# Stepwise mutation of a nanobody against an AraC-type DNA-binding protein

## The sequences and the site

The target, a bacterial AraC-type DNA-binding protein (possibly only one domain of it): MDIEKELQKQLIEERDSSVFRLSYEREIDFYDMISRGDIESLTKLISDSSNSAASRKGVLSDNDLTNSKYHAIIMIALVSRFCIEAGMDVLVSYSLSDIYIRKIDKAKTVAEADAIAASAATDYCFRMHESIKKSVVSRHVVLAIEYIRSHIHENLTVENLAEALSLNSSYLSKLFKQEMGTTVSRYIRDQKISIACNMLRHLDDSSLNIANYLGFSSQSHFIQVFKKETGMTPEEYRRKHYHKSWIGGKEDPKPPIR

The starting design, a 122-residue nanobody (VHH): QVQLVESGGGSVQPGGSLRLSCVVSGYTYGFYIMGWFRQVPGKGLEWVSGILLYSDSTYYADSVKGRFTISQDNAKNTVYLQMNSLKPEDTAMYYCAAFNFKVGSLSVYSYWGKGTQVTVSS

Structure prediction before any mutation:
């Protein structure tokens, strides 16, 4: 076993060959494109006419089918690892690679091994694309909820929320309903009424002050919305539910009548 | 010699349906995916849909998802694109394509039909 002698022999043979080795950069670009879920680049690669066979990977076996199987298995293993590094679930990625490698093992022709390898790369790319798209969608809803919380005192609309987040208002409405099961307007209203209920139970602010604090256009509008949502007026609610449950040790405040 | 021949194009009103067919003849071994692309004059080629021939897995561009369905009939060497709920923006020349891959060079080889026109207008 003289690996150094074999290496020097191999380097001499590569220098004298008329066939150029596939560049490291081109190989890495291929795996990276897949791990980013870059369907646009993948479809452009597919839609370009021919790629010249000016360079290729090394020869790993004297048997053509075995050589193709070795390259296919290596490609699938690397694609799998690149996708894990880009955020794919580890068990999913390993399971996919196991499945495709077992199919490569059973391949009967070079064309079949190549087709299975390409199918695996395509499958990984599309799965990464969907995973990244879903992550962005969820983040938009999280940002919307955070903005509503910090600006609940304002007259919030779907339009000004969308503007603040640099989103189209129709897009935000659809996305929010899909993820939260309720409209943006309904969610904002429910949050304001929840705060109003808490203020009526624990604080002595008038209905006018509560309406102003929550950004209602008038006290009358606040009373109307509150009654519709809770079944009673704010004053009825306070009379019925006023009580001394405080976080932070404050003593029993007397309920105001307003 | 490999040949791809599209058919089923035509004119429809918005909301209508069309079914495109792509018949493949010649040497078909080694293809791993077939699909549909479209082009509006003066614009780039846009991918529409693809089907992995080995597994029947299907893929769609976001702009057509839920409206278009790709399928294959191996006995007839034919790939179909069922297009429902057509919109004016779906107006384009539609091309069928088939692809081989060479793992040893990471190379894709493509084969294209001549296209079939789809026009959606009121």

The site was largely helical. In the starting design, the binder's CDR3 lay across target residues that included F30, I46, H71, M75 and A118, and reached the loop carrying target R56 and K57. CDR1 and CDR2 met the target helix running through A115, S119, T122 and F126. The framework also took part, with binder W47 against target I39, T43 and F126, and binder D62 and K65 paired with target K133 and E130, respectively.

Nothing was measured in the laboratory: all structures and effects on binding were computed. Residues are numbered sequentially along each chain, without an antibody numbering scheme. Each step made one mutation in the binder and was compared with the current lead, the best design up to that point.

## Step 1: V103→A

The predicted affinity of the V103→A variant came out far behind that of the starting design. In CDR3, the valine had sat among target H71, A72, M75 and D114, with a backbone hydrogen bond to D114. With alanine, no reliable binding arrangement emerged. Alanine keeps the backbone but lacks valine's branching methyl groups, so the likely cost was an underfilled hydrophobic pocket. The mutation was discarded.

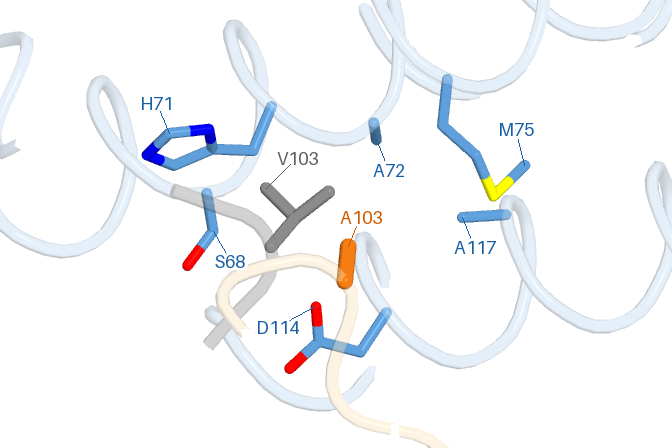
V103→A beside target H71, A72, M75 and D114, with the old side chain in gray, the new one in orange and target residues in blue. These views use one predicted model apiece and draw its polar contacts as dashes; a bond that most other predictions lack is treated as absent in the text.

## Step 2: Y59→Q

For Y59→Q, predicted binding to the target was much lower. This CDR2 tyrosine had rested against target F126, and the glutamine variant could not be placed on the target with confidence. A flexible, polar amide is probably a poor substitute for a ring in an aromatic pairing. Y59 was retained.

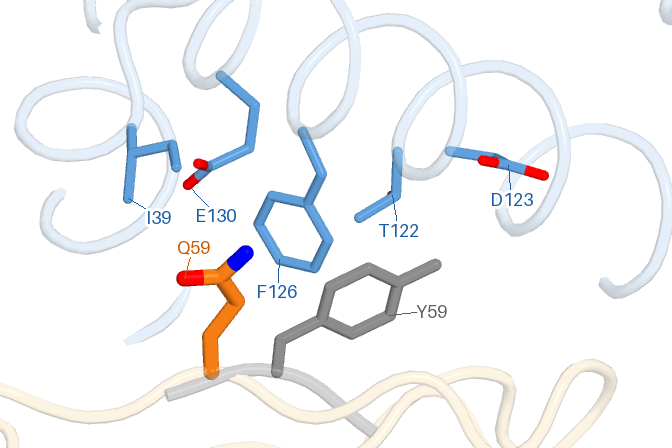
Y59→Q with target I39, T122, D123, F126 and E130.

## Step 3: Y59→R

Y59→R was best read as a probable large loss in affinity. The modelled complex was again uncertain. Arginine can stack on aromatic rings, but here it apparently could not replace the tyrosine against target F126. Together, the two substitutions suggested that this surface preferred a ring to a flexible polar chain, whether neutral or charged. The lead was unchanged.

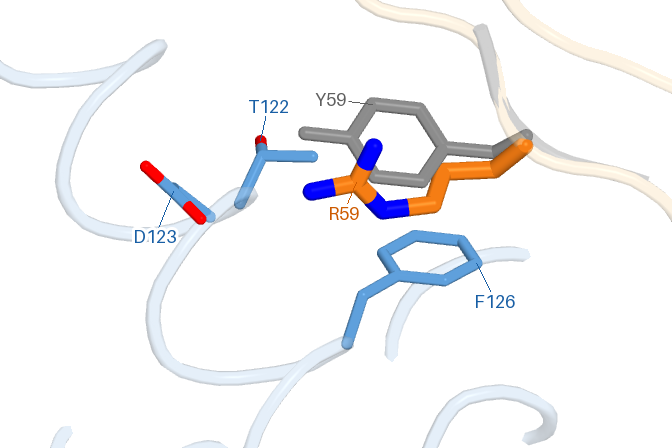
Y59→R, with the variant laid onto the earlier design's pose, near target T122, D123 and F126.

## Step 4: S110→N

S110→N was predicted to give a far worse binder. The CDR3 serine had only grazed target I46, D48 and S49, yet the asparagine variant had no dependable placement. Such light contacts did not explain so large an effect, although the bigger side chain may have crowded the target or altered the base of CDR3. Serine stayed.

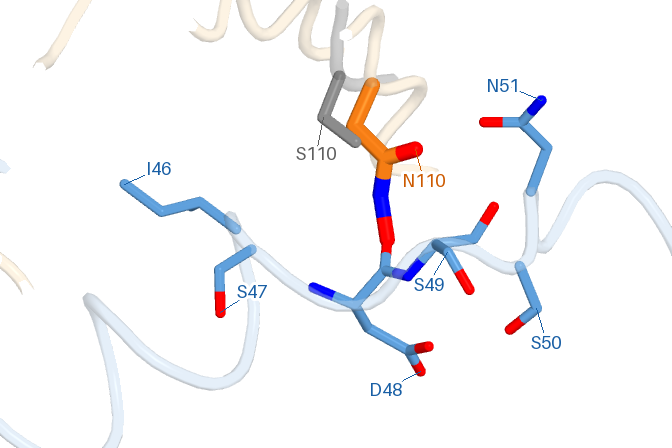
S110→N alongside the target stretch from I46 to N51.

## Step 5: G104→A

Set against the current lead, the G104→A variant came out about even in predicted affinity. This CDR3 position kept its backbone-to-backbone hydrogen bond with target K57, and the new methyl group touched target H71. Nearby, binder V103 gained contact with target S68 and A117 but stopped nestling against D114, while binder S105 lost its backbone hydrogen bond to target R26. The gains and losses may have cancelled. Glycine did not appear essential, but the mutation was not adopted.

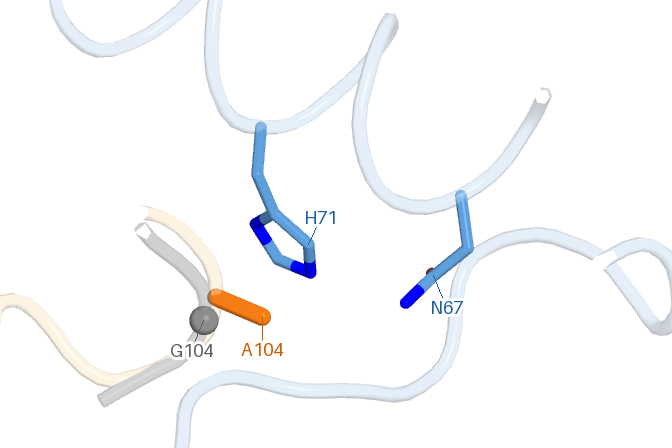
G104→A near target N67 and H71.

## Step 6: S105→R

With S105→R, binding was predicted to be sharply lower. The CDR3 serine had hydrogen-bonded to target R26 through its backbone, and the arginine variant found no convincing fit. Since that bond had disappeared in the previous step at no net cost, the new side chain was the likelier cause. It brought bulk and positive charge to a region already holding target R26, R56 and K57. The mutation was dropped.

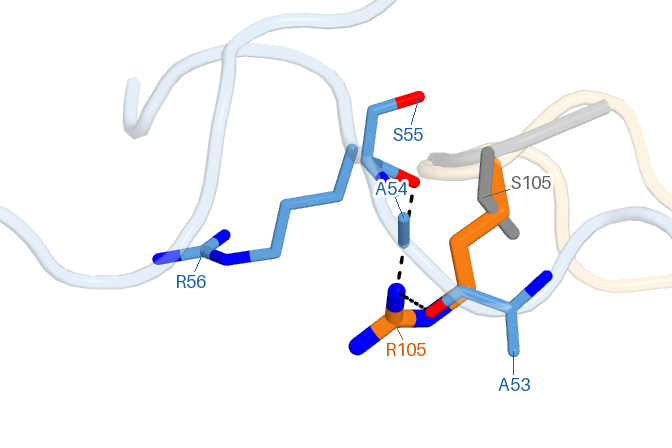
S105→R beside target A53, A54, S55 and R56.

## Step 7: F101→S

The likely effect of F101→S, as modelled, was a large loss in affinity. From CDR3, the phenylalanine had bridged target F30, M75 and A118, which lie far apart in sequence but form one hydrophobic patch. The serine variant gave no trustworthy complex, presumably because a small hydroxyl side chain could neither fill that space nor cover its greasy walls. F101 was kept.

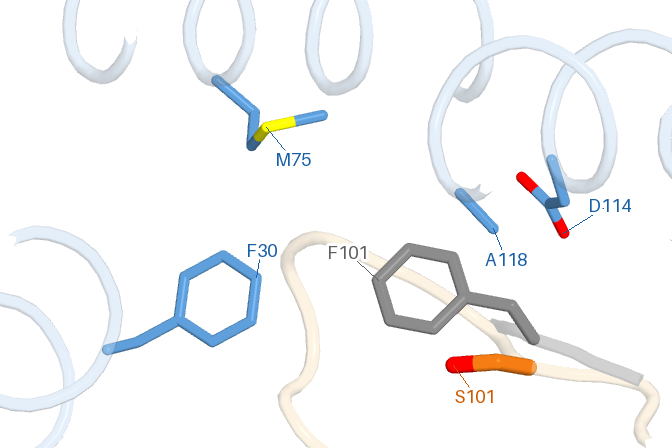
F101→S among target F30, M75, D114 and A118.

## Step 8: Y54→R

The Y54→R variant was expected to be a much poorer binder. The CDR2 tyrosine had lain against target I116, whereas the position of the arginine variant on the target remained unresolved. Losing a flat ring over the isoleucine could have been responsible, as could placing a positive charge near target K103. The mutation was not carried forward.

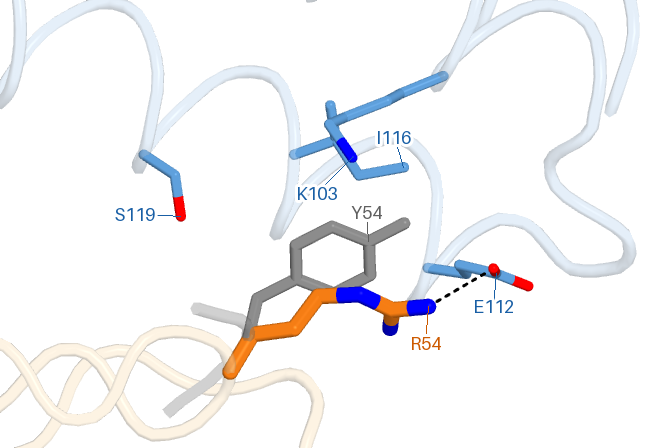
Y54→R with target K103, E112, I116 and S119.

## Step 9: L52→Y

In predicted affinity, the L52→Y variant fell well behind the current lead. This CDR2 leucine had pressed against target S119 and T122, two small hydroxyl-bearing residues on the helix face. No credible complex was obtained with tyrosine, whose long, rigid side chain may have been too large for the gap. The starting design remained the lead.

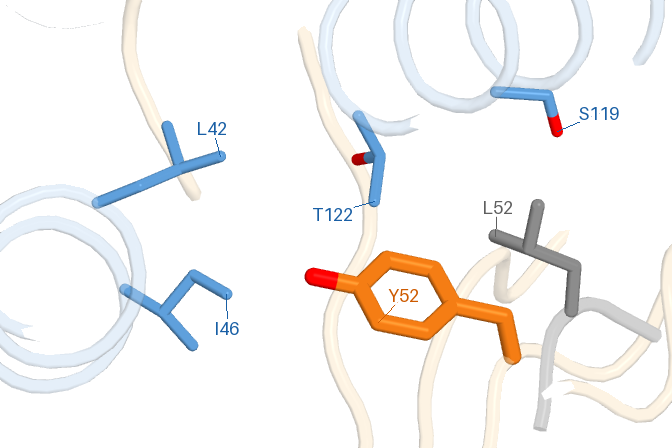
L52→Y near target L42, I46, S119 and T122.

## Step 10: L52→D

For L52→D, predicted binding was higher. Aspartate exchanged the leucine's nonpolar contacts with target S119 and T122 for a hydrogen bond to S119. Elsewhere, binder Y59 gained contact with target T122, and binder F101 and V103 both reached target A117, although V103 no longer leaned on D114.

Taken with the tyrosine result, this suggested that position 52 had limited room and suited a short side chain able to accept a hydrogen bond from the target serine. The L52→D variant became the current lead.

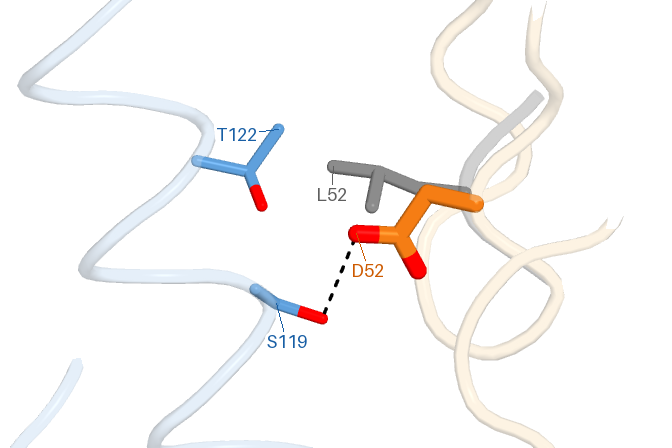
L52→D facing target S119 and T122.

## Step 11: F31→L

F31→L probably made no real difference to predicted affinity. Neither phenylalanine nor leucine at this CDR1 position held a lasting contact with the target, which may explain the tolerance. Nearby, binder Y29 gained a hydrogen bond and close contact with target T109, but these brought no evident benefit. The lead kept F31.

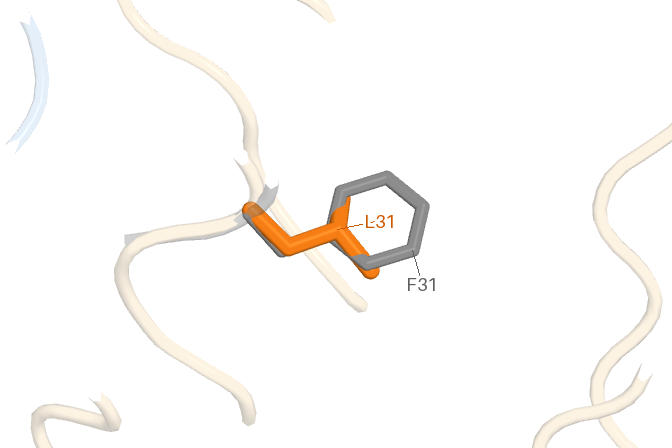
F31→L, with no target residue close enough to be drawn.

## Step 12: V108→P

V108→P was modelled as a roughly neutral change. In the current lead, this CDR3 valine touched target I46. Proline touched both I46 and L45, while binder F101 lost its contact with target A117. Both side chains are compact and nonpolar, which plausibly let either serve this patch, and the loop appeared to tolerate proline's restricted backbone. The mutation was not adopted.

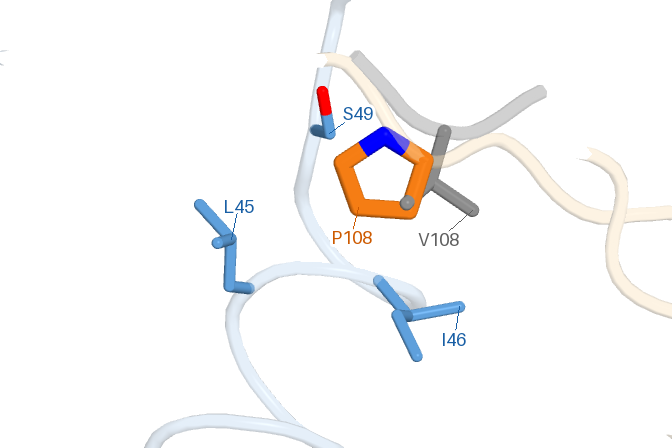
V108→P beside target L45, I46 and S49.

## Step 13: F99→V

The predicted affinity of the F99→V variant came out ahead of the current lead's. At the start of CDR3, valine preserved the phenylalanine's contact with target I46. Binder F37, in the framework, now met I46 as well, and binder Y32 formed a hydrogen bond with target T122, while binder F101 lost contact with target A117. Removing the ring may have let neighbouring residues settle closer to the target without giving up the hydrophobic contact. F99→V joined L52→D in the lead.

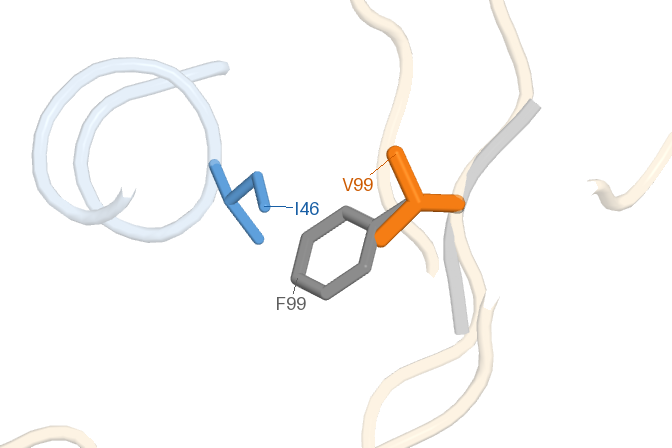
F99→V next to target I46.

## Step 14: G104→D

With G104→D, binding to the target was predicted to be higher. In the current lead, the glycine only brushed target L22, K57 and H71. Aspartate formed a salt bridge with target R56, made a backbone-to-backbone hydrogen bond with K57 and lay against H71.

Alanine had offered the same K57 and H71 contacts without a predicted gain, which pointed to the salt bridge as the useful addition. That inference was tentative, because alanine had been tried on an earlier lead. G104→D was carried forward.

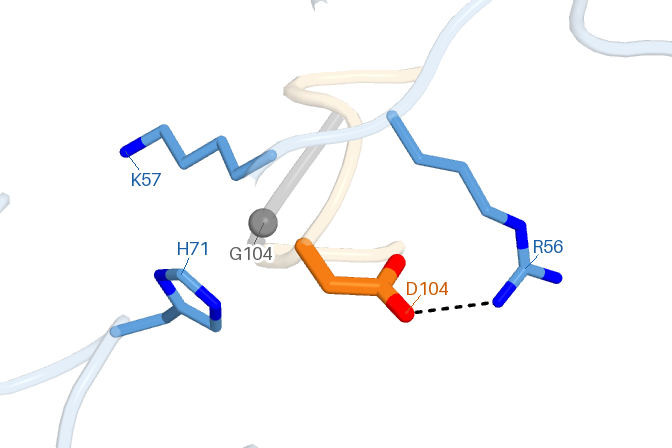
G104→D with target R56, K57 and H71.

## The final design

The best design overall combined L52→D, F99→V and G104→D. It was predicted to bind far better than the starting design, and its interface was modelled with confidence.

Its sequence: QVQLVESGGGSVQPGGSLRLSCVVSGYTYGFYIMGWFRQVPGKGLEWVSGIDLYSDSTYYADSVKGRFTISQDNAKNTVYLQMNSLKPEDTAMYYCAAVNFKVDSLSVYSYWGKGTQVTVSS

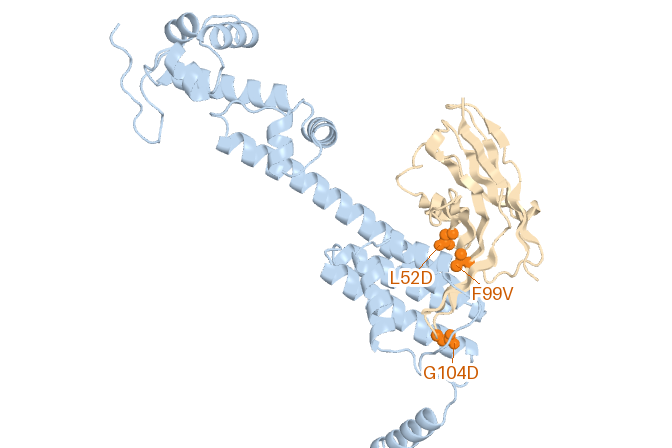
The whole final complex, with the target in pale blue, the binder in pale orange and the side chains that differ from the start as orange spheres.

## What this target asked of a binder

The predictions favoured a hydrophobic centre with closely fitted side chains. Binder F101 supplied a ring for target F30, M75 and A118, and binder V103 a branched group for target H71, A72 and M75. Shrinking these to serine and alanine, respectively, was strongly disfavoured. Tyrosines were preferred at binder positions 54 and 59, against target I116 and F126. Around target I46, compact nonpolar residues sufficed: valine at binder position 99, and valine or proline at 108. Binder W47, L106 and the charged D62 and K65 also contributed contacts, but their importance went untested.

At the polar parts of the site, the predictions favoured short acidic side chains with a specific partner, namely binder D52 for target S119 and binder D104 for target R56. They argued against arginine at binder positions 54, 59 and 105, glutamine at 59, tyrosine at 52 and asparagine at 110, where the small serine hydrogen-bonded to target I46 and S49 in the final model. Overall, they favoured keeping the hydrophobic anchors, avoiding excess bulk, and meeting the target's basic loop with a negative charge.